The target is an Imm26 family immunity protein from Gammaproteobacteria: MKPLIKPEPGDLFYIPALNISDVNGFVLARYIEFIKPNLGYLIEVFDHFYTEPPEKKSDVDMSDRLFRPIFCSMRFSDIPKWKILFSDLDYDKSKSGYERISFAFDGSIWIGGVSKKVKSEQLINIEPSICWRMDHIVFRTIAHLKGLVQKK

Our starting binder is a 68-residue minibinder: MTEEKREELIEILAPLADESDRESDERVRERIKKAMEILVREANDDLEEAEREFKRIMAEIEERMRRR

Structure prediction before any mutation:
């Protein structure tokens, strides 16, 4: 039996990563909210790369995301790589701009918890509503840190 | 992508899917780096395509492990 990690909104956890120089480290991510009914855990990943853990929450740089928010599966959180570094009892999802976070569904756009039908051309640059696993999140994180992000 | 490259990727990434093998963060970083270099090159630097192939490879690995 493996206990599931139960994060609280505002929890900061770290993702192992490599920077452009192949230096070992990590980035931080924040859990925003569980999105019902079946979308999962909404997270945001920040772009500041750390080689040593920040000693206190005030040392954490949350000014910019590495990439747009995603849903993730917490089943990989049975593995202790999803270590919660800090919690924020005063967190509210508005601190993460929840009302502006958007995802593409078939024929619809989801924005801040509200869905509406749209034409397919309006979904071209919107994050797909895909649930990400830990290994997929590490892949995407390293790709962005190494400057492999495709520009159109 | 050739079947040879696909099998190479499976070999690099299979340990990430094995829940009984608790790999260190360093090994996770190393395996992802190696796989990414192959995938991005095979996708002509199209990261979205490389990510799609990564997901397909991980799904194949999980299927193979289920059959053992």

The site centres on a target helix bearing His136, Val138, Phe139, Ile142 and Ala143. Leu148, Val149 and Gln150 follow in a loop, Arg133 comes just before, and Pro16, Ala17, Leu18, Asp22 and Asn24 lie on neighbouring strands. The binder meets this surface with its second and third helices.

Every structure and binding change here is a computational prediction, not an observation. We compare each mutant with the reference, meaning the best design so far.

## Mutant 1

So, Met36→Leu versus the starting design: the mutant is predicted to bind tighter. In helix 2, leucine touches the same target residues as methionine, Phe139, Ile142, Ala143 and Leu148, while binder Leu47 newly reaches target Gln150. Perhaps the less flexible leucine settles on this hydrophobic patch more cheaply. This becomes our reference.

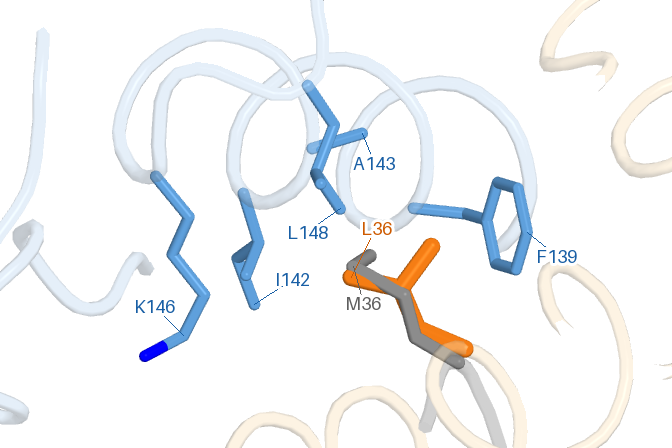
Met36→Leu beside target Phe139, Ile142, Ala143 and Leu148, with the old side chain gray, the new orange and the target blue. Throughout, dashed lines are the polar contacts of just the one model drawn; only those that persist from model to model count as bonds in the text.

## Mutant 2

Leu36→Glu/Glu51→Lys/Glu62→Tyr may render the binder far less potent than the reference, with no reliable pose predicted. A charge replaces the leucine on the hydrophobic patch, position 51 reverses charge beside target Trp132 and Phe139, and position 62 gives up the acid that pairs with target Arg133. Any of these could contribute.

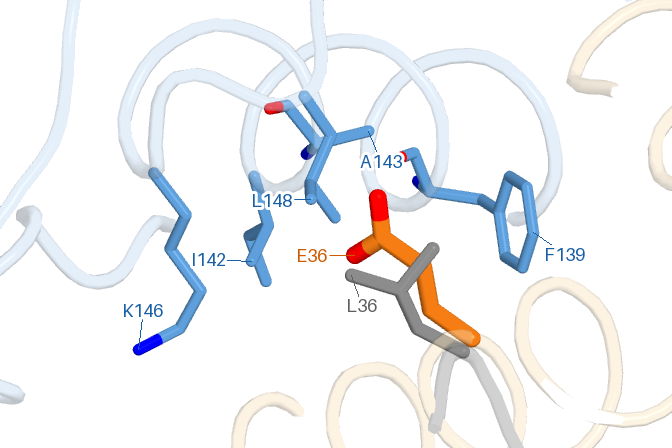
Leu36→Glu, laid onto the earlier pose, beside target Phe139, Ile142 and Leu148.

## Mutant 3

The Glu37→Leu mutant, set against the reference, is predicted to be a much weaker binder. Neither side chain at this helix 2 position holds a steady target contact, yet the pose shifts, parting binder Arg29 from target Asn24 and binder Leu47 from target Gln150. The local contacts don't explain why.

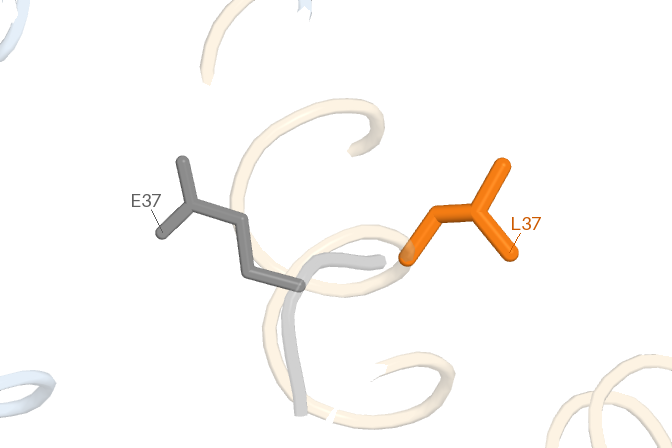
Glu37→Leu, with the old binder laid onto the new pose and no target residue close enough to draw.

## Mutant 4

In the model, Glu48→Lys/Lys55→Arg/Glu62→Arg appears to compromise binding severely. These helix 3 positions respectively grazed target Gln150, rested on Ile130 and His136, and paired with Arg133. The pose moves and none keeps a steady contact. Added positive charge plausibly suits this arginine-bearing region poorly.

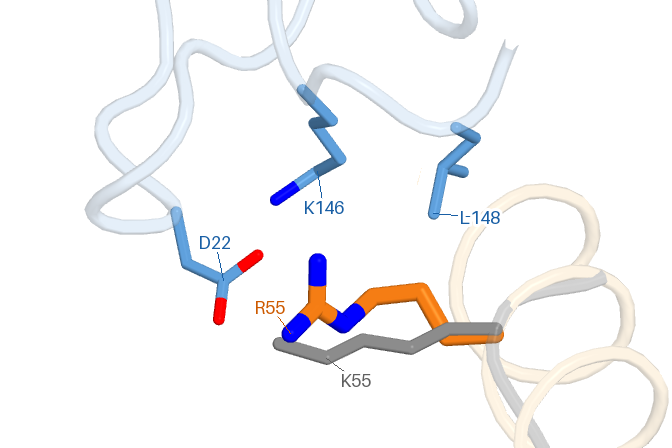
Lys55→Arg, with the old binder laid onto the new pose, near target Asp22, Lys146 and Leu148.

## Mutant 5

Introduced into the binder, Glu19→Asp/Glu51→Asp/Glu62→Gly gives a predicted affinity that is badly compromised. Loop residue 19 trades target Ser77 for a salt bridge with Arg75. But the shorter Asp51 loses target Trp132 and Phe139, and Gly62 loses Arg133, so the helix 3 losses may outweigh the new pairing.

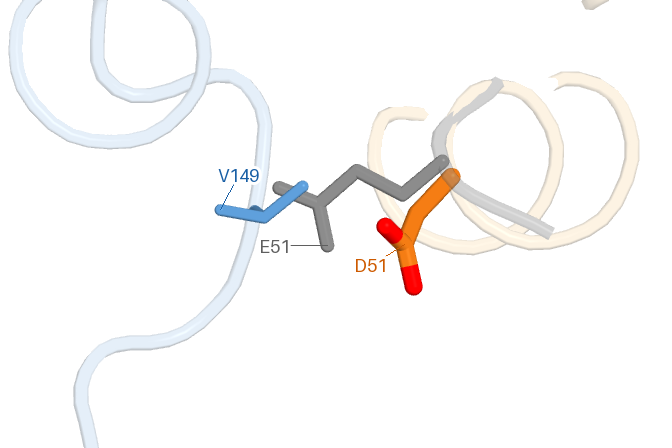
Glu51→Asp, with the old binder laid onto the new pose, near target Val149.

## Mutant 6

Predicted binding after Glu48→Pro/Glu51→Arg/Lys55→Glu deteriorates sharply, and no dependable pose emerges. Proline can disrupt helix 3, while charges reverse at position 51, formerly against target Trp132 and Phe139, and at 55, formerly against Ile130 and His136. We cannot separate these effects.

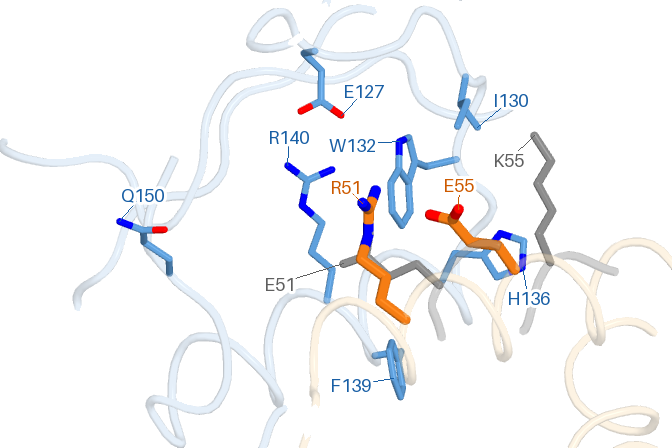
Glu51→Arg and Lys55→Glu near target Trp132, His136, Phe139 and Arg140.

## Mutant 7

So, Ile32→Val/Leu47→Ala/Glu62→Leu versus the reference: the mutant is expected to bind more weakly. Val32 keeps target Val138, Phe139 and Ile142. Ala47 keeps Leu148 but loses Ala143 and Gln150, and Leu62 touches Arg133 without a salt bridge. Binder Glu19 gains target Arg75, while Glu51 leaves Phe139. Thinner packing along helix 3 is a plausible cause.

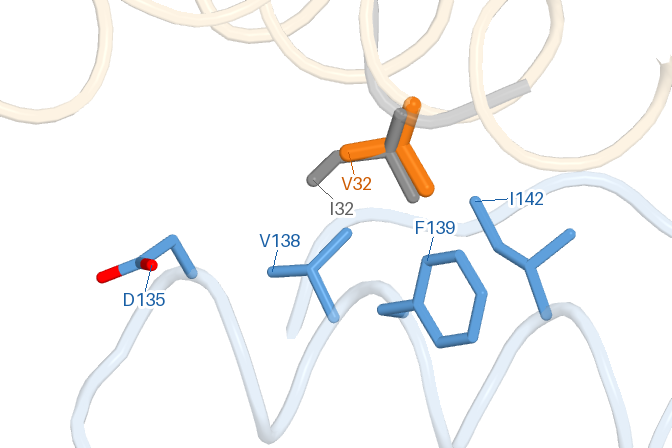
Ile32→Val beside target Val138, Phe139 and Ile142.

## Mutant 8

Leu16→Arg/Arg29→Gly/Leu36→Ile may leave the binder far less potent in the model. Position 16, in helix 1, loses target Asp135. Glycine gives up arginine's packing along the target strands and its hydrogen bonds to the Ala17 and Gly25 backbone, and may loosen helix 2. Ile36, branched close to the backbone, misses target Ala143 and Leu148.

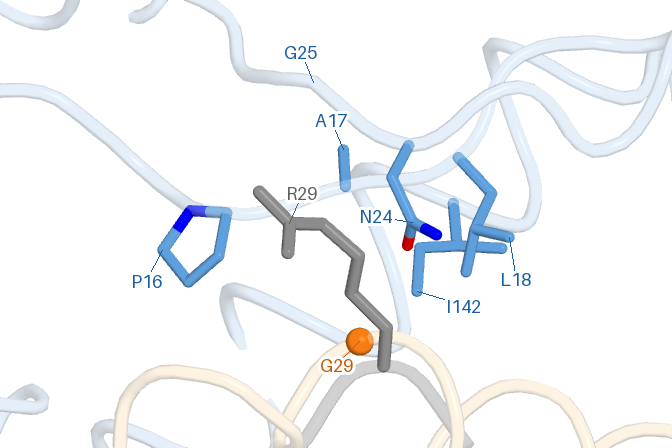
Arg29→Gly near target Pro16, Ala17, Leu18, Asn24 and Gly25.

## Mutant 9

Set against the reference, the Leu16→Phe/Glu26→Pro/Glu51→Pro mutant is computed to be a far weaker binder, without a credible pose. Leu16 lay against target Asp135, Glu26 brushed Asn24, and Glu51 met Trp132 and Phe139. Proline cannot donate a backbone hydrogen bond, so placing one in each binding helix probably distorts them.

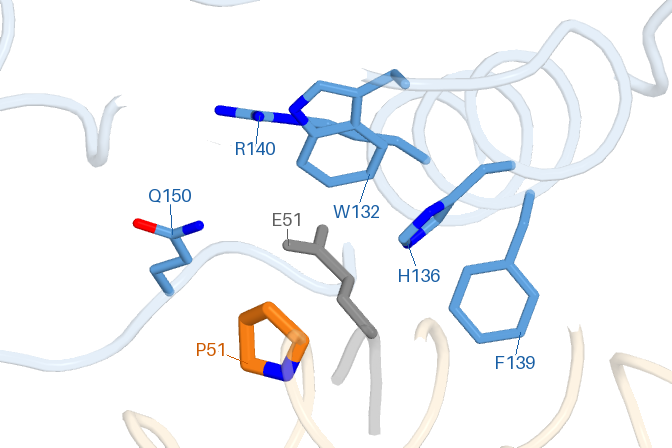
Glu51→Pro, laid onto the earlier pose, near target Trp132, His136 and Phe139.

## Mutant 10

By prediction, Glu19→Arg/Ile32→Leu/Glu51→Asp appears to damage binding heavily, again leaving the pose uncertain. This reverses a charge beside target Ser77, reshapes the side chain on Val138, Phe139 and Ile142, and shortens the one on Trp132. Asp51 also featured in mutant 5, which is suggestive, but it is never tested alone.

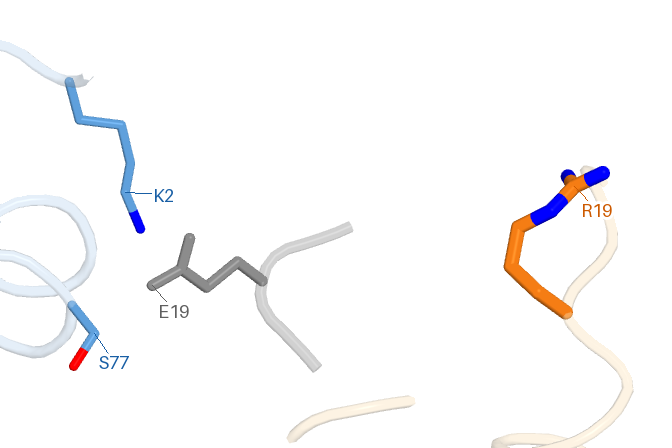
Glu19→Arg, laid onto the earlier pose, near target Lys2 and Ser77.

## Mutant 11

Introduced alone, Leu39→Val gives a lower predicted affinity. Leucine reaches from helix 2 to target Phe139, and valine apparently falls short of the ring. Binder Leu16 and Leu47 also lose target Asp135 and Gln150, respectively. Length seems to matter here.

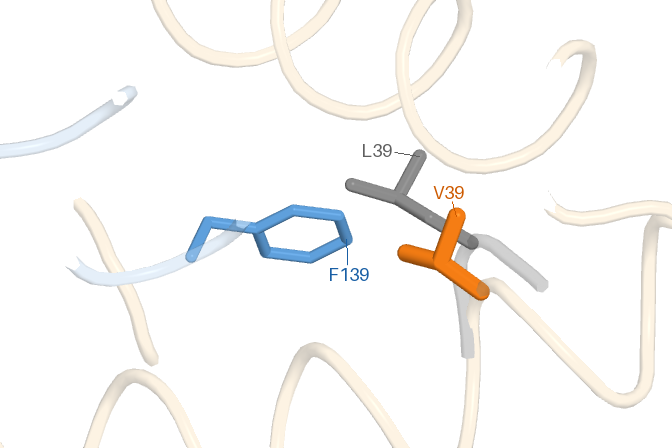
Leu39→Val beside target Phe139.

## Mutant 12

Modelled binding after Ile32→Phe/Leu36→Val/Val40→Phe deteriorates greatly. Phe40 spreads over target Phe139, Ala143, Leu148 and Val149, where valine only skimmed Leu148. However, Phe32 exchanges target Ile142 for Asp135, Val36 loses Ala143 and Leu148, and the pose shifts. The new rings may push helix 2 out of place.

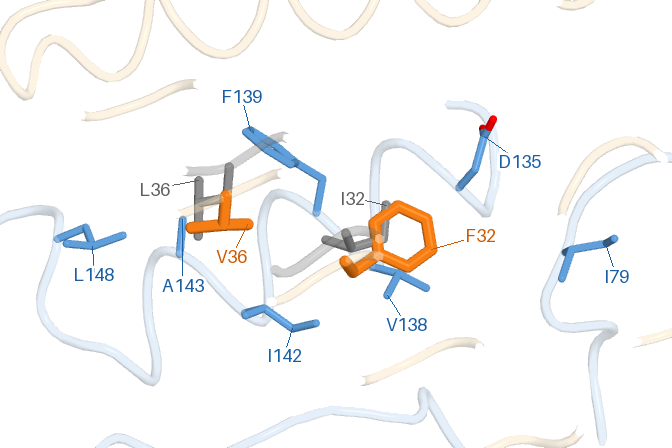
Ile32→Phe and Leu36→Val near target Asp135, Val138, Phe139 and Ile142.

## Mutant 13

So, Arg29→Asp/Ala35→Val/Ala50→Leu versus the reference: the mutant is predicted to bind far more weakly, with no trustworthy pose. Aspartate puts a negative charge where arginine bonded to the target backbone. Both alanines sat at the fringe of target Phe139, where larger residues might crowd the ring or the binder's own core.

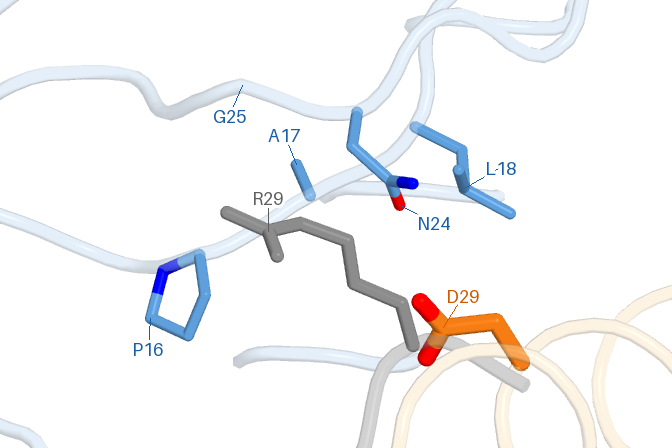
Arg29→Asp near target Pro16, Ala17, Leu18 and Asn24.

## Mutant 14

Lys33→Gly may render the binder less potent, the model suggests. Lysine lays its hydrocarbon stem on target Leu18 and forms a salt bridge with Asp22. Glycine keeps only a glancing contact with Leu18 and may also destabilize helix 2. The reference is still mutant 1.

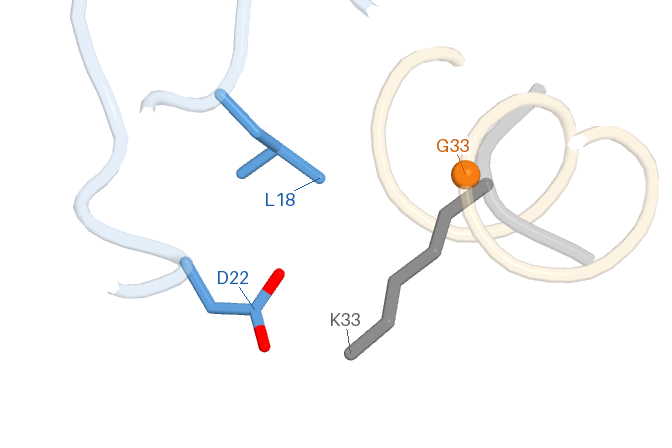
Lys33→Gly beside target Leu18 and Asp22.

## Mutant 15

The Arg29→Ala/Ile32→Val/Glu62→Thr mutant, set against the reference, is predicted to be a stronger binder. Ala29 retains target Pro16 and Ala17 without arginine's hydrogen bonds, Val32 keeps isoleucine's partners, and Thr62 lets go of Arg133. Meanwhile binder Glu26 settles on target Asn24, and binder Lys33 gains Ile142 and Lys146.

Smaller side chains may let helix 2 seat better, with alanine supporting the helix as glycine would not, though no single mutation can take the credit. We carry all three into the new reference.

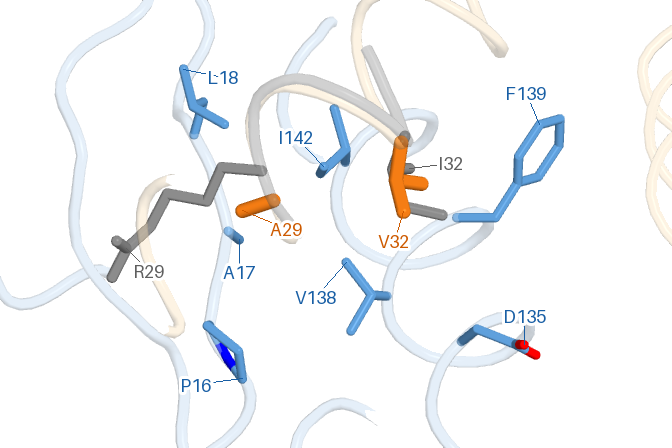
Arg29→Ala and Ile32→Val beside target Pro16, Ala17, Val138, Phe139 and Ile142.

## Mutant 16

In the model, Arg22→Leu/Glu26→Asp/Phe54→Ala appears to compromise binding drastically, and no pose is convincing. Leu22 removes a possible repulsion from target Lys81, but Asp26 shortens the side chain on target Asn24, and Ala54 removes the ring lying against Asp135, His136 and Phe139. Losing that ring is my main suspect, though unproven.

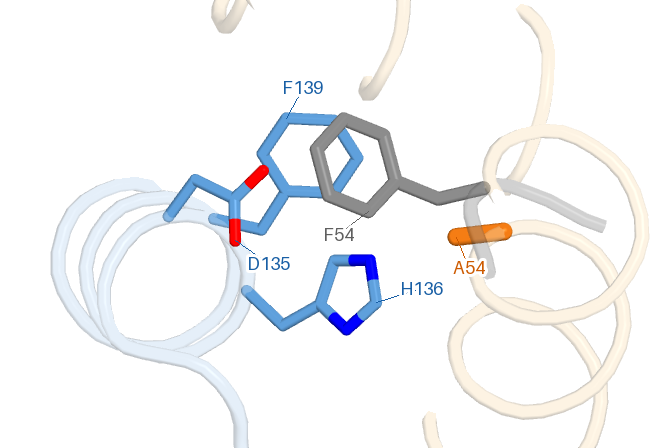
Phe54→Ala beside target Asp135, His136 and Phe139.

## Mutant 17

Introduced into the reference, Asp45→Gly/Leu47→Phe/Thr62→Glu gives an improved predicted affinity. Loop residue 45, previously without a steady contact, now hydrogen-bonds through its backbone to target Gln150, as does Phe47. The new ring keeps target Ala143 and Val149 and adds Phe139, and Glu62 restores the Arg133 salt bridge.

Binder Glu48 also pairs with target Lys152, and Glu51 hydrogen-bonds to His136. Glycine may free the loop to approach while the ring fills space, but their shares are unknown. All three mutations stay.

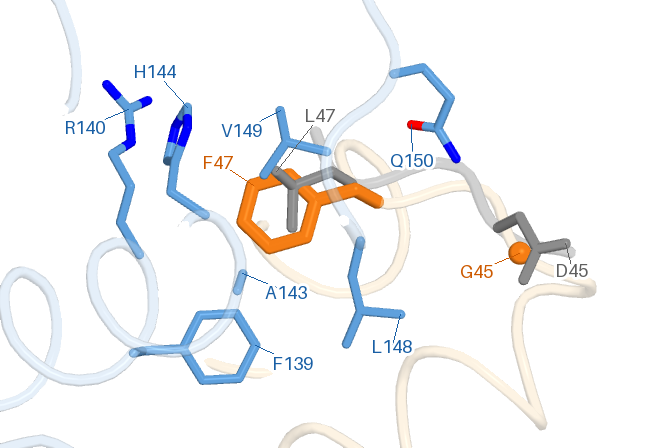
Leu47→Phe and Asp45→Gly beside target Phe139, Ala143, Val149 and Gln150.

## What the target wants

Mutant 17 is the best design overall: MTEEKREELIEILAPLADESDRESDERVAERVKKALEILVREANGDFEEAEREFKRIMAEIEERMRRR

It carries Arg29→Ala/Ile32→Val/Leu36 in place of methionine, together with Asp45→Gly/Leu47→Phe, and is predicted to bind far better than the start, with a confidently modelled interface.

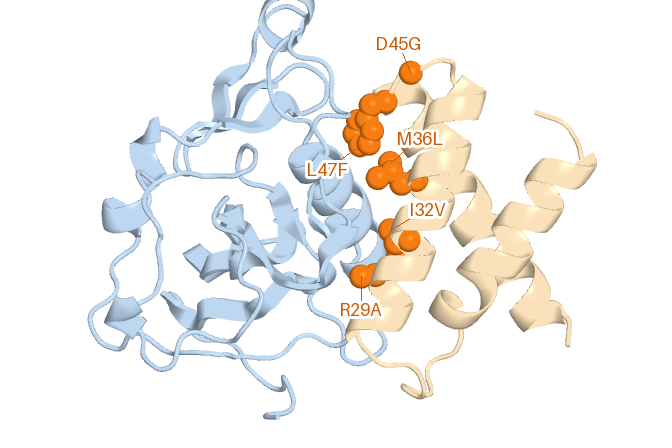
The final complex, target pale blue and binder pale orange, with side chains that differ from the start as orange spheres.

The predictions favor a fitted hydrophobic cluster around target Phe139 and Ile142: binder Val32, Leu36, Leu39, Phe47 and Phe54. Beside it, they favor Lys33 reaching target Leu18 and Asp22. Positions 33, 36 and 39 have support from single mutations, while most other preferences come from combinations.

At the edges, the predictions favor a small alanine at binder position 29 and a glycine at 45, whose backbone meets target Gln150. Binder glutamates at 48, 51 and 62 complement target Lys152, Arg140 and Arg133, although mutant 15 improves without that last pairing.

They disfavor proline or glycine within the binding helices, extra positive charge along helix 3, charge or branching near the backbone at 36, and shorter side chains at 39, 47, 51 or 54. They also favor keeping Glu37, a reminder that a residue can matter without any steady contact with the target.